Q: The target is a metal-binding protein from Enterobacteriaceae: MKTGPLNESELEWLDDILTKYNTDHAILDVAELDGLLTAVLSSPQEIEPEQWLVAVWGGADYVPRWASEKEMTRFMNLAFSTYGRYRRASERIPGAV

The starting nanobody, numbered sequentially along its chain, is: EVQLAESGGGLVEPGGSLRLSCAASGRTSSILIMGWGRQAPGKQRELVATIMPAGTSNYVDSVKGRFTISRDNAKNTVYLQMNSLKPEDTAVYYCNALSRKNPYRVESSWGQGTQVTVSS

Predicted complex (target, then binder):
């Protein structure tokens, strides 16, 4: 299904979600998500999905009250698609972070 | 694959209580979030409550303060304690699990549903 880069409308939707559920503790946009996932994949210790998903929002107390299961699932799919793309790129480029 | 089995539905008077249970089996280590949705007659299914493995929980506003989601990690089971039930809570309640399918995808699994009817 989705294994390539997020397209423009997917990125806009993701930015909209980050804005919709934004708090002083959450990441601001897709660029910060990129930085977070790069850091997660650079860690010598395996970071579990619950950990970095909670970090997107700035902590367990700030995880969104999702308006619907479809909204939650789409966010999760786009986040994991981004994560998987970065992981694959990291494996193909020696020394990449 | 994750399979979900709900129980605990029934008929109850307004103001009453029910406790729903959902047992997960299969690839339970891949589960990221568990929760409950409900579908009332003529309406779309809506999320009611979610819980993460560490215990972070969230509720739709219409049930906050009345419903409590909890989990037993050893049994891979989540519960929904429903108090102060109202006729508006009448619906089929479905257990939901969001689990990791592969490095790029999550998948949503739903149980068969359990009927909750709140009526005089």
């Amino acid at each position: 299904m989705k294994t390539g880069p997020l397209n423009e409308s997917e990125l806009e939707w993701l930015d909209d979600i980050l804005t919709k559920y934004n708090t002083d503790h959450a990441i601001l946009d897709v660029a910060e998500l990129d930085g977070l996932l790069t850091a997660v994949l650079s860690s010598p210790q395996e970071i579990e999905p619950e950990q970095w998903l909670v970090a997107v929002w700035g902590g367990a107390d700030y995880v969104p009250r999702w308006a619907s299961e479809k909204e939650m699932t789409r966010f999760m799919n786009l986040a994991f698609s981004t994560y998987g793309r970065y992981r694959r790129a990291s494996e193909r480029i020696p020394g990449a972070v | 694959e994750v399979q979900l089995a709900e129980s605990g539905g029934g008929l109850v008077e307004p103001g009453g209580s029910l406790r729903l249970s959902c047992a997960a089996s299969g690839r339970t280590s891949s589960i990221l979030i568990m929760g409950w949705g409900r579908q009332a007659p003529g309406k779309q299914r809506e999320l009611v409550a979610t819980i993460m493995p560490a215990g972070t929980s969230n509720y739709v506003d219409s049930v906050k303060g009345r419903f409590t989601i909890s989990r037993d990690n050893a049994k891979n089971t989540v519960y929904l304690q429903m108090n102060s039930l109202k006729p508006e809570d009448t619906a089929v309640y479905y257990c939901n699990a969001l689990s990791r399918k592969n490095p790029y995808r999550v998948e949503s699994s739903w149980g068969q549903g359990t009927q909750v009817t709140v009526s005089s």

A: Every structure and outcome here comes from computational prediction, with no binding measured.

Q: How does the nanobody fare with A54S+L98I?

A: The calculation favors this mutant, making it the reference. In CDR2, serine keeps alanine's backbone hydrogen bond to target E50 and adds one through its side chain. In CDR3, I98 retains leucine's contacts with target M72 and M76 but loses T73, while binder I33 and T50 gain contacts with those methionines. Either substitution could be responsible.

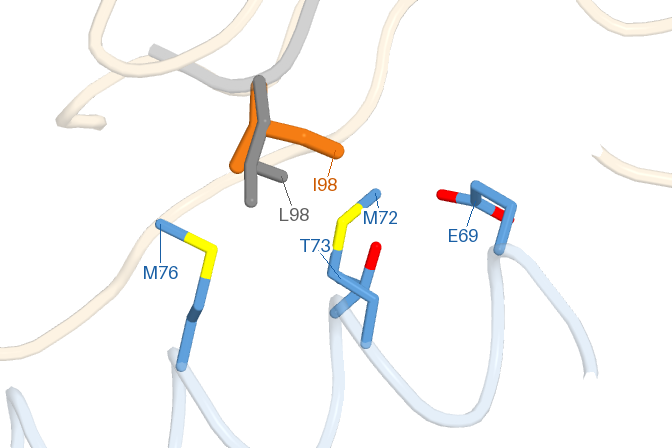
L98I beside target E69, M72, T73 and M76, with the old side chain gray, the new one orange and target residues blue. These views use one predicted model apiece and draw its polar contacts as dashes; the text goes by what most predictions agree on, which may be fewer bonds.

Q: What about R105Y in CDR3?

A: It is strongly disfavored. Arginine only grazes target N77, yet with tyrosine the complex cannot be placed reliably, so the contacts offer no explanation.

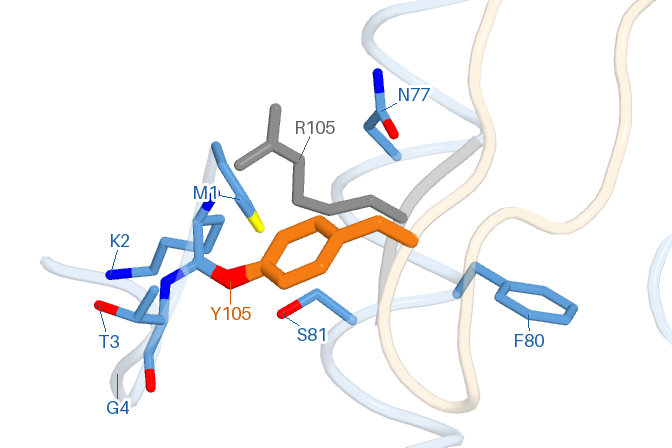
R105Y with target M1, K2, T3, G4, N77, F80 and S81.

Q: And L32P in CDR1?

A: The calculation heavily disfavors it. Leucine rests against a hydrophobic patch formed by target P49, M76 and F80, whereas proline yields no dependable binding arrangement. Its shorter reach and constrained backbone probably disrupt that fit.

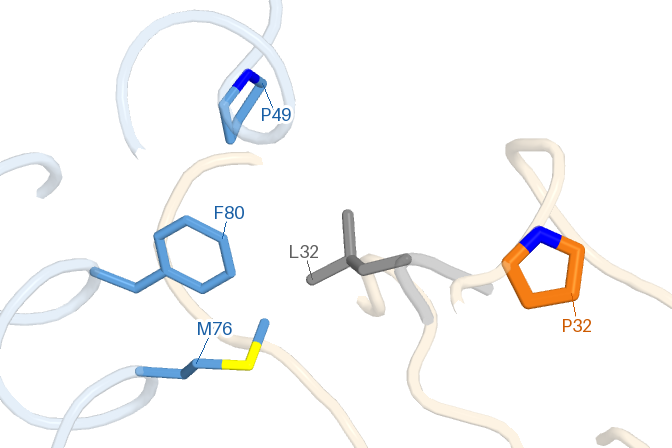
L32P with target P49, M76 and F80.

Q: What does I33V do next door?

A: It is favored and carries forward. Valine touches target M76 just as isoleucine does, and binder I98 gains contact with target T73. The smaller side chain may let its neighbors settle more closely against that helix.

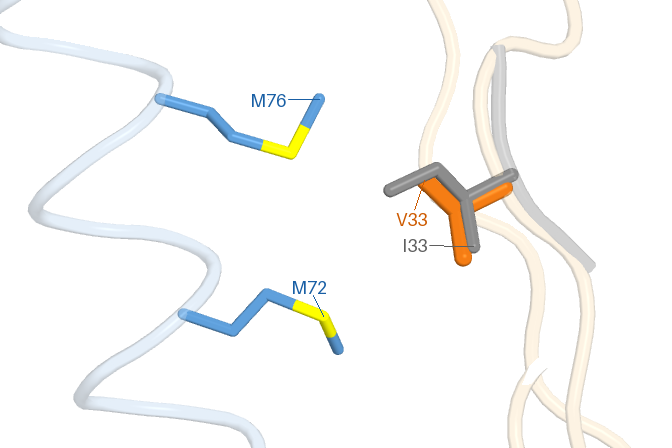
I33V with target M72 and M76.

Q: How does R105I compare?

A: This mutant is disfavored. Arginine lies against target K2 in the current reference, while isoleucine meets M1 instead. Binder N58 loses its hydrogen bond to the backbone of target P64 and its contact with R65, and binder Y104 loses target T3. The cost may come from a wider shift across the interface.

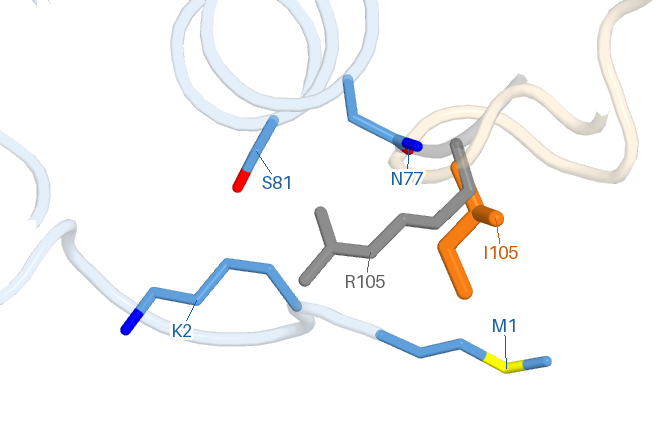
R105I with target M1, K2, N77 and S81.

Q: What happens with S54M+Y104F?

A: The calculation is indifferent, so the reference stays. Methionine gives up serine's side-chain hydrogen bond to target E50 but keeps the backbone one and lies along E50 and Q51. In CDR3, phenylalanine loses tyrosine's contact with target T3 and hydrogen bond to R88, keeps the backbone bond to S81, and rests against G84, R85 and R88. New packing may offset the lost polar contacts.

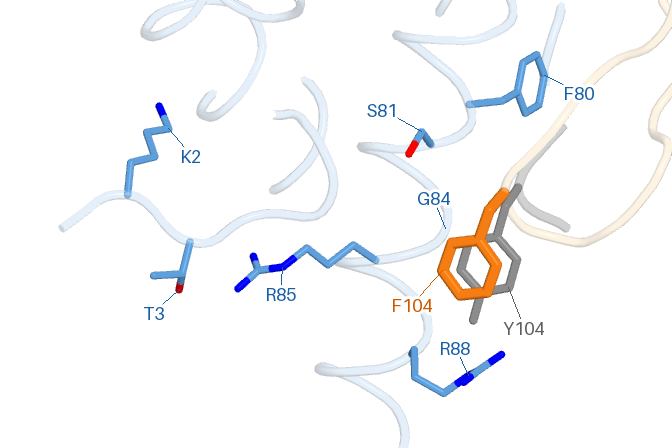
Y104F with target K2, T3, F80, S81, G84, R85 and R88.

Q: And P103L in CDR3?

A: Leucine is favored and joins the reference. Proline hardly reaches target F80 and G84, whereas leucine sits against G84 and R87. Glycine leaves an open spot on a helix, which leucine plausibly covers while leaning on the arginine's hydrocarbon stem.

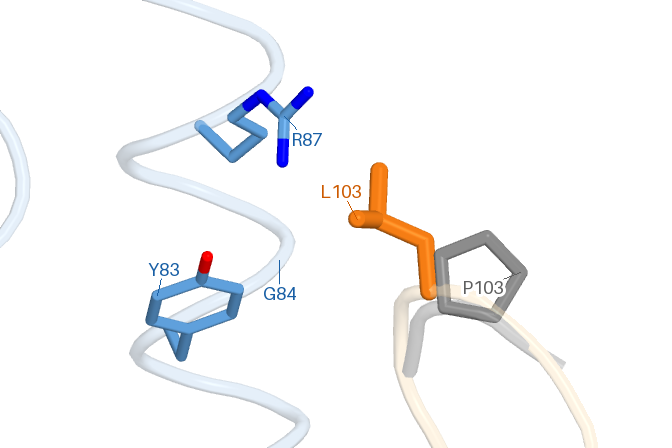
P103L with target Y83, G84 and R87.

Q: What does R105Y do in this background?

A: It is disfavored by the calculation. Arginine only brushes target K2, N77 and F80, while tyrosine makes fuller contact with M1 and N77. Those contacts do not explain why arginine is preferred.

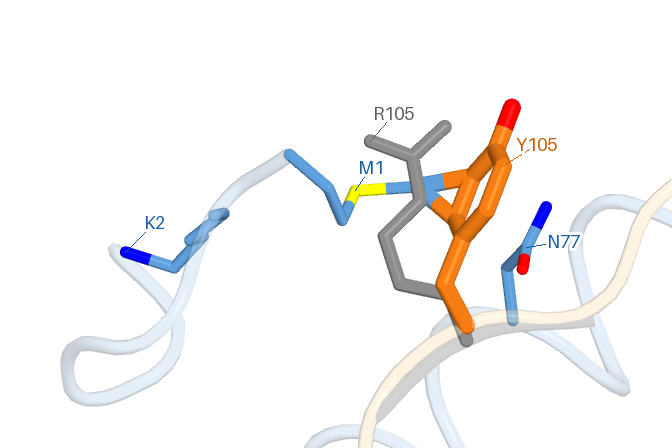
R105Y with target M1, K2 and N77.

Q: How about Y104W?

A: The calculation disfavors it. Like tyrosine, tryptophan bonds to the backbone of target S81 and touches T3, G84 and R88. It also spreads onto M1 and K2 but leaves R85. The larger ring may fit less comfortably despite covering more of the target.

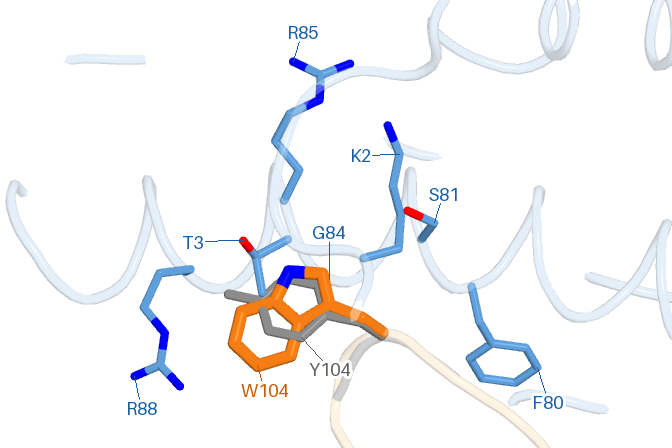
Y104W with target K2, T3, F80, S81, G84, R85 and R88.

Q: What comes of T56D+L103P?

A: The pair is strongly disfavored. In CDR2, aspartate touches target A60 as threonine does, while proline surrenders leucine's packing against target G84 and R87. Binder L32 loses target F80, and binder S54 and N58 lose hydrogen bonds to target E50 and P64. Undoing the favored leucine probably contributes, and a charge beside nonpolar A60 may too, but their shares cannot be separated.

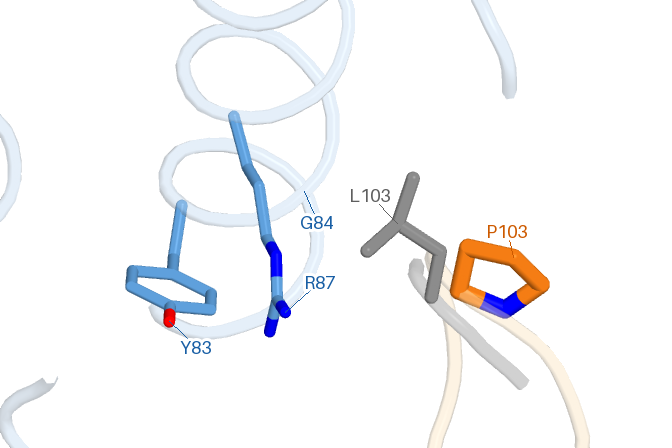
L103P with target Y83, G84 and R87.

Q: And T56I?

A: This substitution is favored, giving a new reference. Threonine reaches only target A60, while isoleucine also meets target V54 and V63. Replacing a hydroxyl with hydrocarbon appears to suit this nonpolar patch. Elsewhere, binder L47 gains contact with target E69, and binder Y104 with target M1.

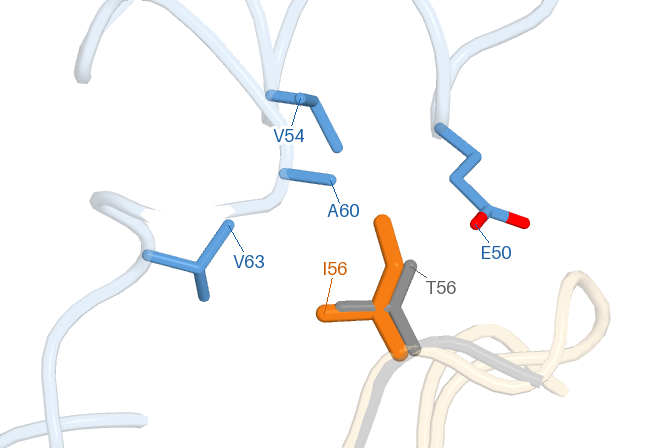
T56I with target E50, V54, A60 and V63.

Q: How does S54T fare?

A: Threonine is disfavored. Serine bonds to target E50 through both backbone and side chain, but threonine holds no stable target contact, and binder M52 also loses E50. Since alanine and methionine keep the backbone bond, branching close to the backbone is a likelier problem than size.

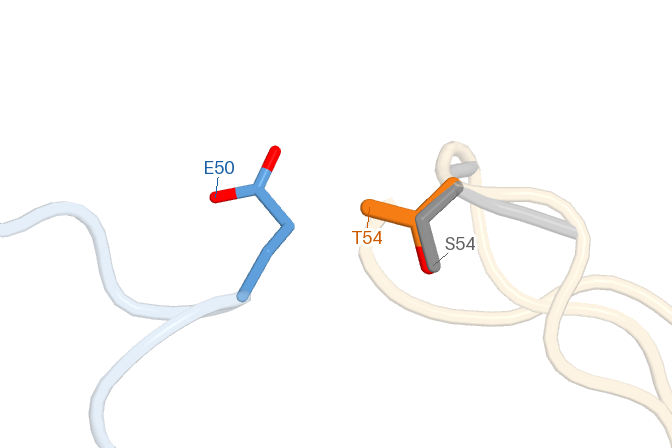
S54T with target E50.

Q: What about Y104F alone?

A: It is neither favored nor disfavored, and tyrosine stays. Phenylalanine drops the hydrogen bond to target R88 and the contacts with M1 and T3, but retains the S81 backbone bond and lies against G84 and R88. The hydroxyl therefore seems dispensable.

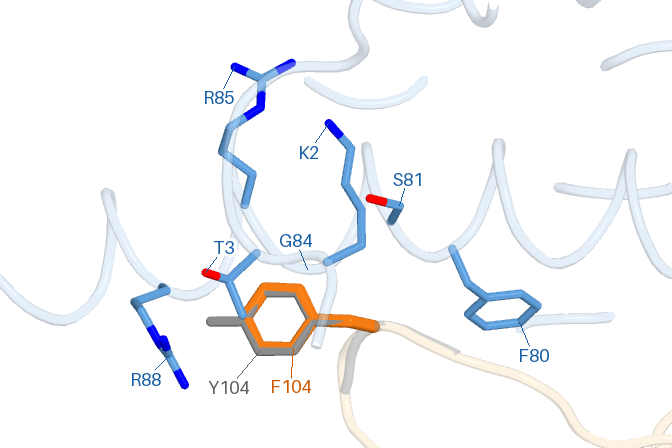
Y104F with target K2, T3, F80, S81, G84, R85 and R88.

Q: And S108F in CDR3?

A: The calculation disfavors this mutant. Serine hydrogen-bonds to target E69, whereas phenylalanine merely presses against it, a poor exchange for a carboxylate. Binder L32 also loses target M76, and binder I56 loses target V54, suggesting that the ring nudges the nanobody out of position.

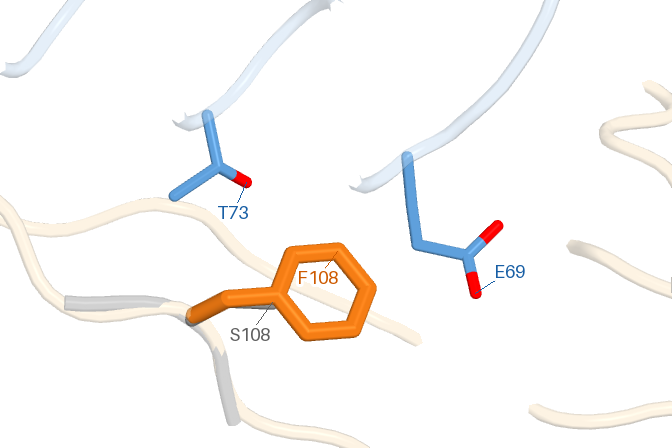
S108F with target E69 and T73.

Q: What does I98L do?

A: It is essentially neutral and is not kept. Both side chains touch target M72, T73 and M76. Binder V33 moves from M76 to M72, while binder L32 and T50 lose their methionine contacts. This hints that A54S supplied the gain in the first mutant, although the background has since changed.

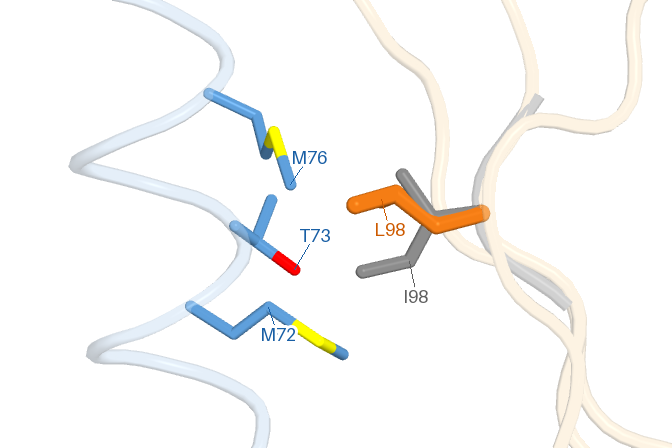
I98L with target M72, T73 and M76.

Q: How does L103I compare?

A: The calculation shows no real preference, so leucine remains. It contacts target G84, R87 and R88, while isoleucine keeps only G84. Covering the glycine may matter more than reaching the arginines.

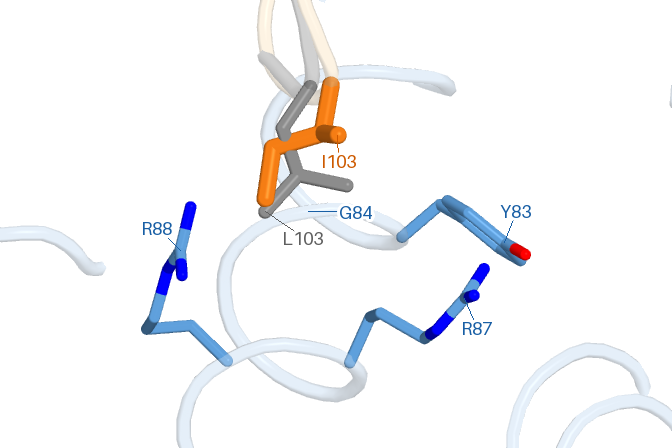
L103I with target Y83, G84, R87 and R88.

Q: Which design is best overall?

A: The calculation strongly favors I33V+A54S+T56I+L98I+P103L over the starting nanobody, and its interface is confidently predicted. Its sequence is: EVQLAESGGGLVEPGGSLRLSCAASGRTSSILVMGWGRQAPGKQRELVATIMPSGISNYVDSVKGRFTISRDNAKNTVYLQMNSLKPEDTAVYYCNAISRKNLYRVESSWGQGTQVTVSS

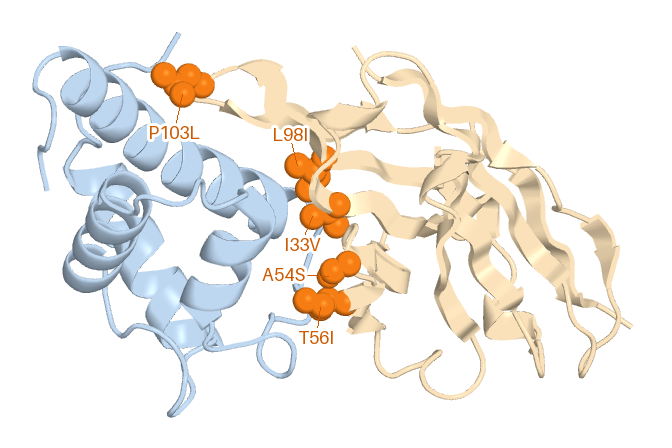
The final complex, with the target pale blue, the binder pale orange and side chains that differ from the start as orange spheres.

Q: What does this target want from a binder?

A: The predictions favor aliphatic side chains over its hydrophobic surfaces: binder L32 against target P49, M76 and F80, a compact V33 by M76, and isoleucine or leucine at 98 against M72, T73 and M76. Binder I56 suits the patch of target V54, A60 and V63. Target G84 is best covered by leucine or isoleucine at binder position 103 and tyrosine or phenylalanine at 104, whose backbone bonds to target S81.

For the target's glutamates, the predictions favor small hydrogen-bond donors, with binder S54 at E50 and S108 at E69, although methionine at 54 is tolerated alongside Y104F. The modelled interface also uses binder N58 and D61 around target R65, and binder V106 along target M76, N77 and F80, but these positions are not varied.

The substitutions to avoid in the binder are proline at 32 or 103, threonine at 54, tryptophan at 104, phenylalanine at 108, and tyrosine or isoleucine in place of R105. Aspartate at 56 is suspect, though it appears only in a pair.